Biochemist: The nanobody covers a surface of the DUF3368 domain-containing protein from a Thermoprotei archaeon, made up of a hydrophobic strand, the helices beside it and the N-terminal loop.

The target sequence is: MQKLNASFDSTPLIYFAKARKIEILLNLFNPIIDREVYREAVERGISKGFRDALLIRDIVKSGNIRIIDVKIDVSKYLKIYRIGRGEISTIFLVKRGDADLAIIDDSYARNIAKKWG

The starting nanobody is: EVQLVESGGGLVRAGGSLRLSCAASLRPDTRSRYLMGWFRQDPGKEREFVAAIRLGDGRPSYPDSVKGRFTISKDNARNAVYLQMNNLKPEDTAVYYCAVIPVIPSPGGRFAYWGQGTQVTVSS

Co-folded model of the target and the binder:
């Protein structure tokens, strides 16, 4: 069933997985993530033994979280805004129209995203 | 607090049309930070996304089930969105809820503000 697309940064994705609240989000939205967010939340989390990382991996494998590779050079934005690569990618998924909204934990990054429109 | 008022529901025969309206209490200076849209719900089921429009740039989104039949539009002066529903089918029967959704929601805040819902019934 097609829903509104919500792009997630790694921190809020991990938070919802730890709190066992991802299914609430799935009722309203289709979560999408950049490859870097997957690497951070899943691959790095599994290497550290975090169980929330296994949950996220399984949800991605089932097709309930979609990975979209944001193929842009973000290096200039990293210099200017001093926010993470995952946060920049999460914002760009909304700007490109792949996502309808962006879920970002960091208040500084959210303010930058609001400025970008 | 965002307040929402839906209208325009009713009973219609299959193949007919209805136009839903939703007015929202949004400030003009922050309106562009939201999308507005419609979800529908059958009894005992989860709410299903129907249509949304970004108030900042007017970009619409639709699922495949309604593409070509439903059109969402906005009226900035009235803080309103409209859902034109054409070629209605019995499976479109549901309670239709208007929603206002921040494009960049706060993690601890609301992800959506909901209206009370309006019944749409499509008879065969």
């Amino acid at each position: 069933m097609q829903k509104l697309n919500a792009s997630f940064d790694s921190t809020p994705l991990i938070y919802f997985a730890k709190a066992r609240k991802i299914e609430i989000l799935l009722n309203l939205f289709n979560p999408i993530i950049d490859r870097e967010v997957y690497r951070e939340a899943v691959e790095r989390g599994i290497s550290k033994g975090f169980r929330d990382a296994l949950l996220i991996r399984d949800i991605v494998k089932s097709g309930n979280i979609r990975i979209i590779d944001v193929k842009i050079d973000v290096s200039k934005y990293l210099k200017i805004y001093r926010i993470g690569r995952g946060e920049i990618s999460t914002i760009f998924l909304v700007k490109r129209g792949d996502a309808d909204l962006a879920i970002i934990d960091d208040s500084y990054a959210r303010n930058i995203a609001k400025k970008w429109g | 607090e965002v307040q929402l008022v839906e209208s325009g529901g009713g009973l219609v025969r299959a193949g007919g049309s209805l136009r839903l309206s939703c007015a929202a209490s949004l400030r003009p200076d922050t309106r562009s930070r939201y999308l507005m849209g419609w979800f529908r719900q059958d009894p005992g089921k989860e709410r299903e996304f129907v249509a949304a429009i970004r108030l900042g740039d007017g970009r619409p989104s639709y699922p495949d089930s309604v593409k070509g039949r439903f059109t969402i539009s906005k009226d900035n002066a009235r803080n309103a969105v409209y859902l034109q529903m054409n070629n209605l089918k019995p499976e479109d029967t549901a309670v239709y809820y208007c929603a206002v959704i921040p494009v960049i929601p706060s993690p601890g805040g609301r992800f959506a503000y909901w209206g009370q819902g309006t019944q749409v019934t499509v008879s065969s």

With each chain numbered sequentially, not by an antibody scheme, how do they meet?

Structural biologist: All structures and outcomes here are computed, with nothing measured in a lab. The binder's CDR3 lies along the strand, where its V103 makes backbone hydrogen bonding contact with target A102. CDR2 sits near target V94 and D100, and framework residues F39 and F49 cover target L4.

Biochemist: In CDR3, P107 rests against target D105 and R110. What does P107E do?

Structural biologist: The variant ranks lower than the starting design. It has no reliable pose, so repulsion between the glutamate and target D105 is only a possible explanation.

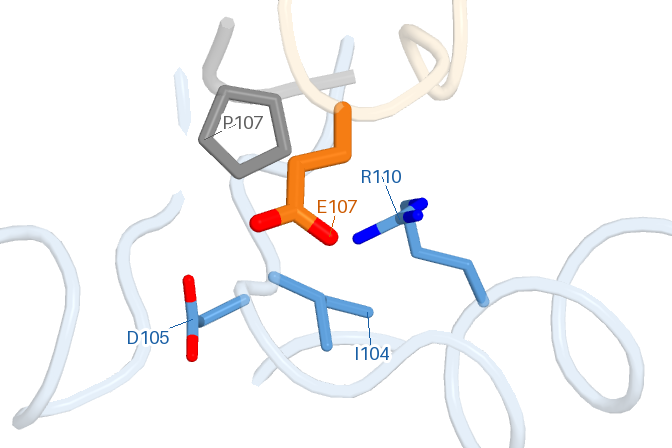
P107E is overlaid on the earlier pose near target D105 and R110, with the old side chain gray, the new one orange and target residues blue. Each close-up shows one of several predicted models, with close polar atoms joined by dashes; the text counts only contacts that most of the models share.

Biochemist: CDR2's R54 hydrogen-bonds to the backbone of target V94. What about R54I?

Structural biologist: It is expected to be a much weaker binder, and its placement is uncertain. Isoleucine's side chain cannot donate that bond, and perhaps nothing compensates in this variant.

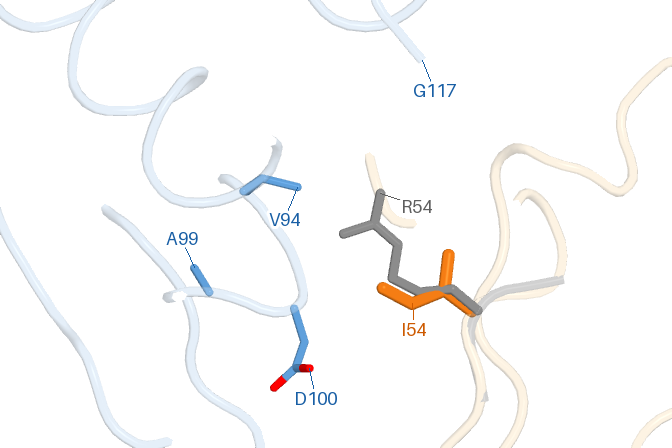
R54I is overlaid on the earlier pose beside target V94, A99 and D100.

Biochemist: Nearby, binder R59 just grazes target K95, R96 and G97. How does R59H fare?

Structural biologist: The ranking is essentially unchanged, so the starting design remains the current lead. Histidine brushes target G97, and binder F111 loses contact with target I103. The arginine probably contributes little in this setting.

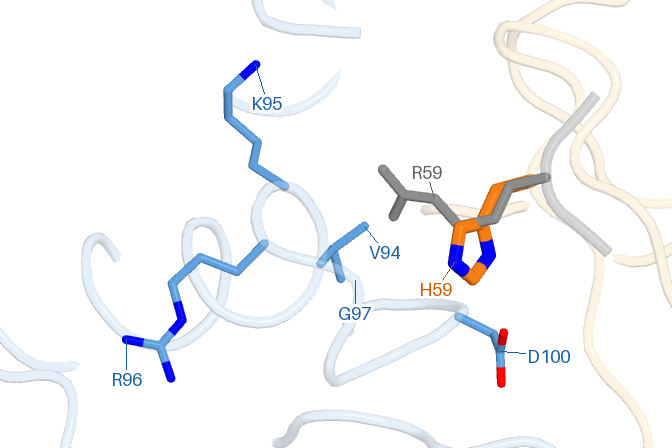
R59H is shown with target K95, R96 and G97.

Biochemist: S61, also in CDR2, hydrogen-bonds to target D100. What happens with S61V?

Structural biologist: The calculation disfavors it and yields no dependable pose. Valine lacks the hydroxyl, so it probably deprives the aspartate of a polar partner.

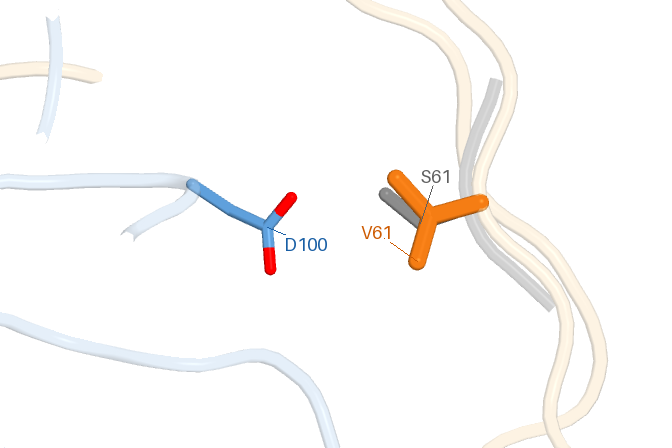
S61V is overlaid on the earlier pose next to target D100.

Biochemist: Back at binder P107, against target D105 and R110, what does P107W do?

Structural biologist: It ranks about level with the current lead and is not kept. Tryptophan reaches target P12, Y15, F16, I103 and D105. That broader contact brings no predicted gain, for reasons the contacts leave unclear.

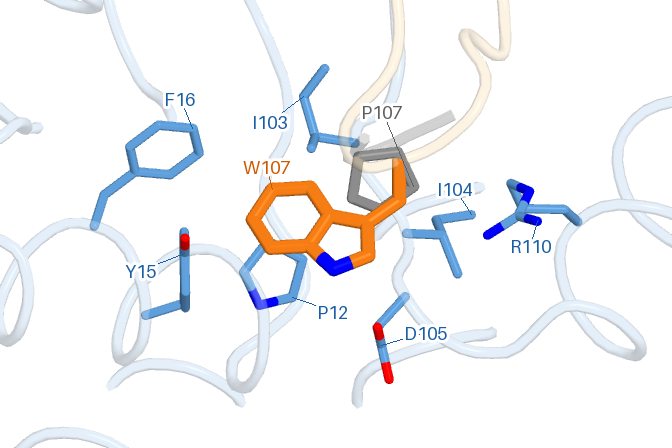
P107W is shown among target P12, Y15, F16, I103 and D105.

Biochemist: Its neighbor S106 only skims target R110. And S106Y?

Structural biologist: The modelled interface improves, and this variant becomes the current lead. Tyrosine lies against target R110, while binder P107 trades that residue for target P12, I103 and I104. The ring probably supplies packing surface that serine lacks.

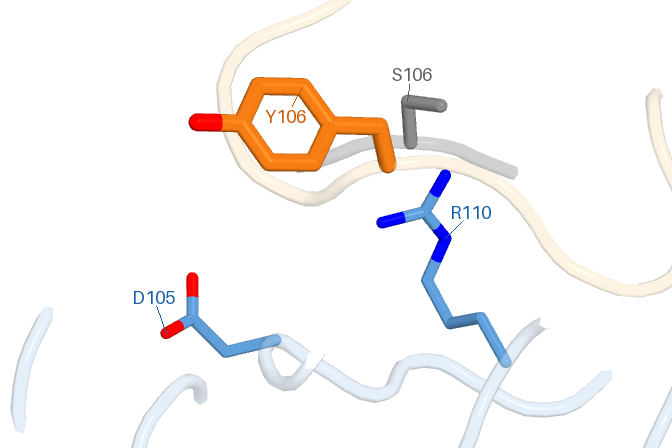
S106Y appears beside target D105 and R110.

Biochemist: CDR3's P105 touches L101 on the target strand. What comes of P105V?

Structural biologist: This edit is expected to enhance affinity and is carried forward. Valine still touches target L101 and adds backbone hydrogen bonds with target A102 and I104. Unlike proline, it has an amide hydrogen and readily adopts an extended shape, which likely lets CDR3 pair with the strand. Elsewhere, binder V103 gains contact with target W116, while binder I104 leaves target R110 and K114.

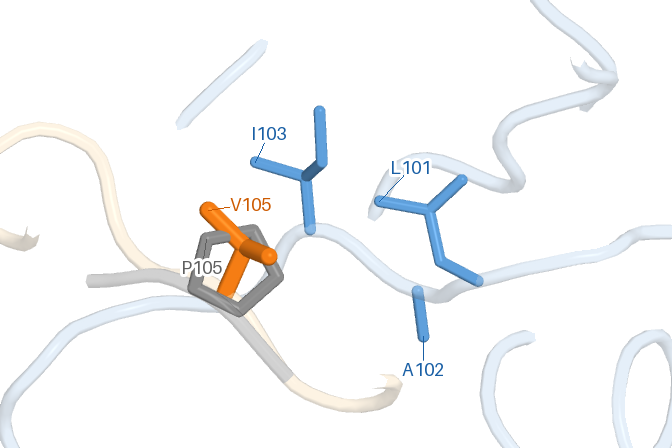
P105V is shown along target L101, A102 and I103.

Biochemist: Binder R54 now both touches and hydrogen-bonds to target V94, and binder V105 has those strand contacts. What about R54M/V105L?

Structural biologist: The pair ranks higher, and both edits enter the current lead. Leucine keeps the valine's contacts and also reaches target I103. Methionine only grazes target V94 and D100, but binder R59 now hydrogen-bonds to the backbone of target V94 and A99, and binder L35 meets target L101. R59 may be taking over R54's role, though neither edit can be credited separately.

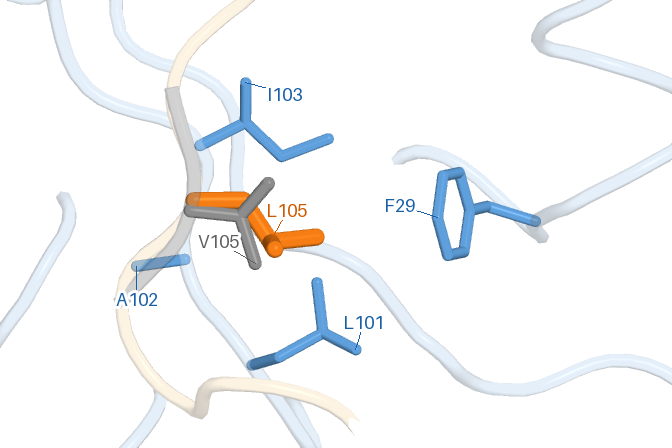
V105L is shown with target F29, L101, A102 and I103.

Biochemist: With binder R59 bonded to target V94 and A99, what does R59L do?

Structural biologist: The modelled interface deteriorates sharply. Leucine merely brushes target G97, and those hydrogen bonds disappear. The contrast with R59H suggests that this arginine matters once R54 is gone.

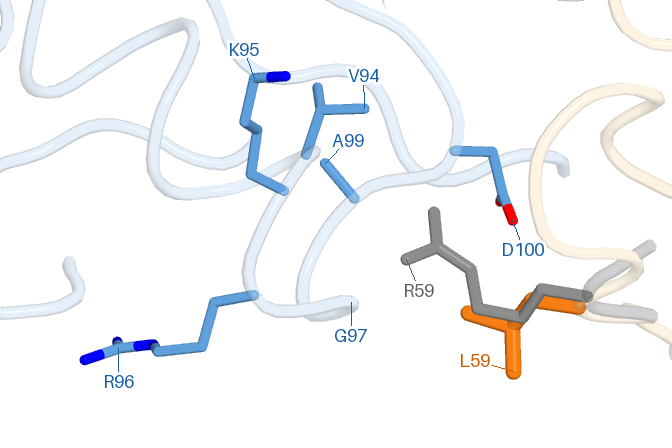
R59L appears near target V94, G97 and A99.

Biochemist: In the current lead, Y106 lies against target D106 and A109. How does Y106N compare?

Structural biologist: It ranks far lower. Asparagine retains contact with target D106 but not A109, and binder F49 loses target Q2. A small amide probably cannot replace the ring's broad surface.

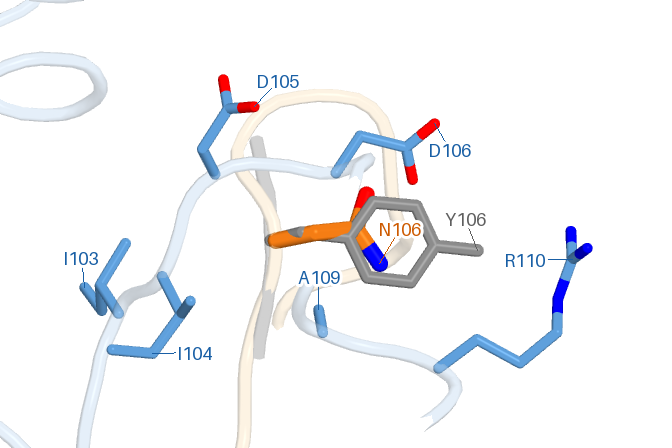
Y106N is shown with target D106, A109 and R110.

Biochemist: Binder I104 nestles among target A109, I112, A113 and W116, while binder R59 bonds to the target backbone. What about R59Y/I104V?

Structural biologist: This variant is strongly disfavored by the calculation and cannot be placed with confidence. Losing the arginine's bonds, shortening the isoleucine, or both could be responsible.

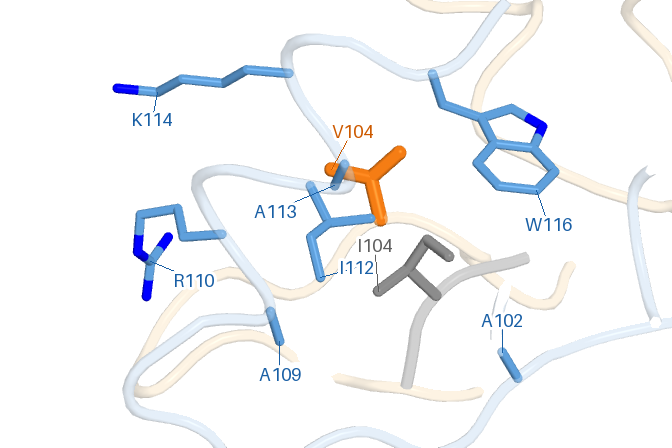
I104V is overlaid on the earlier pose among target A109, I112, A113 and W116.

Biochemist: Binder S61 bonds to target D100, and binder P107 now sits on target P12, Y15 and F16. What does S61W/P107V give?

Structural biologist: A much weaker binder is expected, with no trustworthy pose. Losing the serine's bond would fit the S61V result, but the effects of these edits cannot be separated.

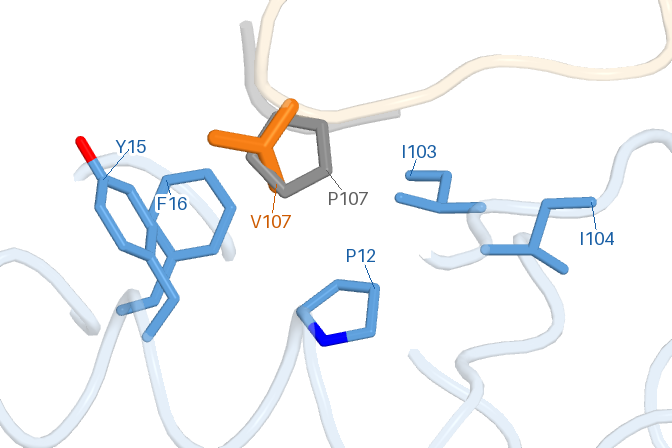
P107V is shown beside target P12, Y15 and F16.

Biochemist: CDR3's F111 contacts target F16, L28 and F29, and binder R59 holds target V94 and A99. How does R59H/F111P do?

Structural biologist: It ranks far below the current lead, and its pose is unresolved. Proline removes an aromatic ring and constrains the loop, while histidine may not reach the arginine's partners. Either could account for the drop.

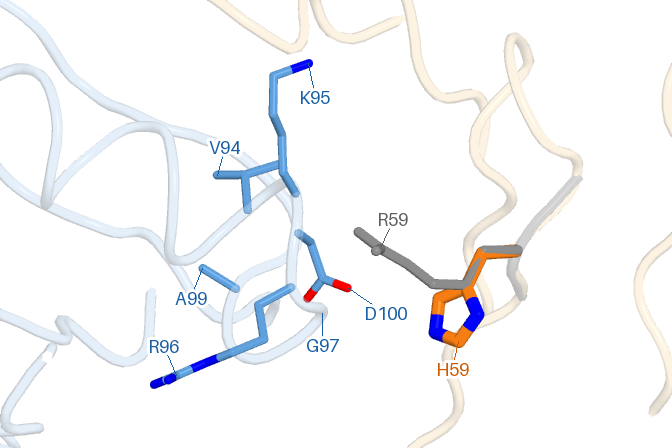
R59H is overlaid on the earlier pose near target V94, G97 and A99.

Biochemist: Binder L105 touches target L101 and I103 and pairs with the backbone of target A102 and I104. What follows from L105P?

Structural biologist: Restoring proline is expected to reduce affinity greatly. There is no reliable pose to inspect, but disrupted strand pairing would agree with the P105V result.

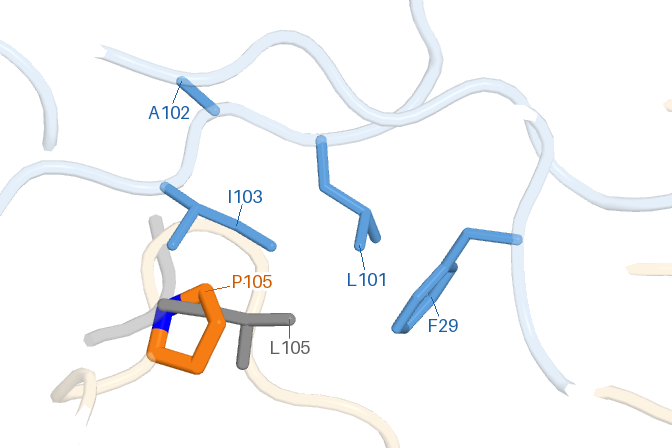
L105P appears alongside target F29, L101, A102 and I103.

Biochemist: Returning to binder Y106, on target D106 and A109, what about Y106D?

Structural biologist: The calculation heavily disfavors it. Aspartate forms a salt bridge with target R110 but sits near the like charge of target D105. Binder V103 also loses target W116, and binder I104 shifts from target A109 toward R110 and K114. Repulsion and the missing ring plausibly outweigh the salt bridge.

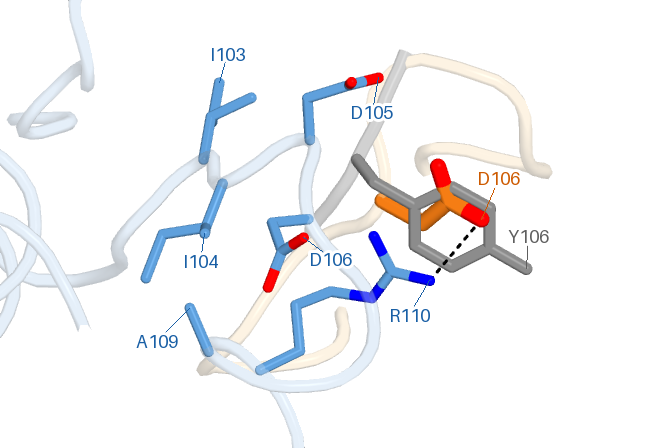
Y106D is shown with target D105, D106, A109 and R110.

Biochemist: In CDR1, R33 leans on target A113 and K114. What does R33Y do?

Structural biologist: The variant ranks much lower. Tyrosine keeps target A113 and exchanges K114 for W116, while binder L35 loses target L101 and binder F49 loses target Q2. The binder may sit differently, but these changes do not clearly explain so large a drop.

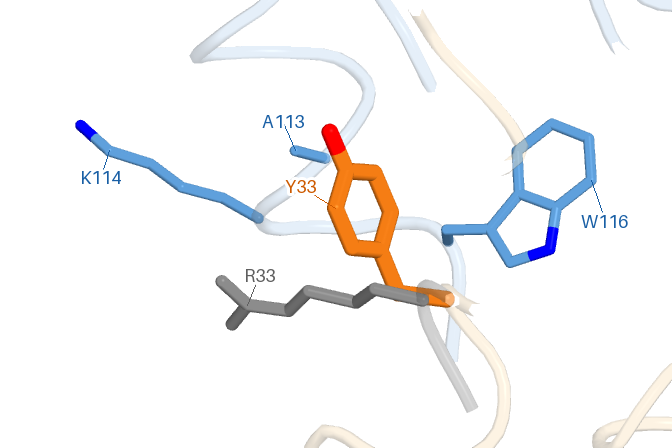
R33Y appears beside target A113, K114 and W116.

Biochemist: Which design comes out best overall?

Structural biologist: The one carrying R54M/P105L/S106Y, which ranks far higher than the start and has a confidently predicted interface.

Its sequence is: EVQLVESGGGLVRAGGSLRLSCAASLRPDTRSRYLMGWFRQDPGKEREFVAAIMLGDGRPSYPDSVKGRFTISKDNARNAVYLQMNNLKPEDTAVYYCAVIPVILYPGGRFAYWGQGTQVTVSS

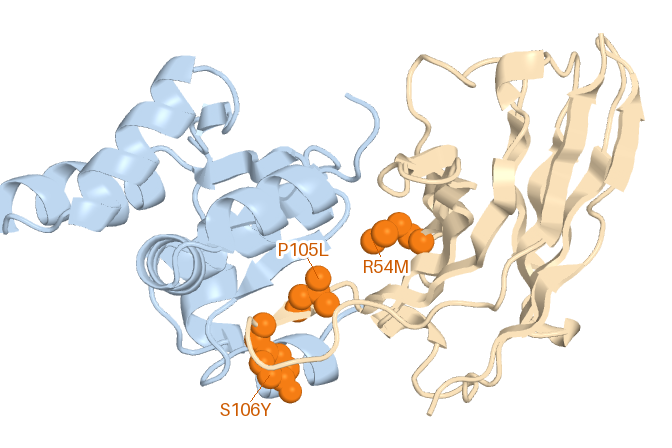
The whole final complex is shown with the target pale blue, the binder pale orange and the side chains of R54M/P105L/S106Y as orange spheres.

Biochemist: So what does this target want from a binder?

Structural biologist: The predictions favor a CDR3 that pairs with the target strand through the backbone of binder positions 103 and 105, with an aliphatic residue such as leucine at 105 and tyrosine at 106. In the best model, binder I104, P107 and F111 cover the hydrophobic patches on either side, although I104 and F111 are never edited alone. At the polar edge, the favored binder residues are serine at 61, facing target D100, and an arginine that reaches the backbone of target V94, from position 59 in this design. Arginine is also preferred to tyrosine at binder position 33.

In the binder, the predictions argue against proline at 105, small polar residues at 106, acidic residues at 106 or 107 near target D105, and hydrophobic replacements that leave CDR2's hydrogen bonds without a substitute.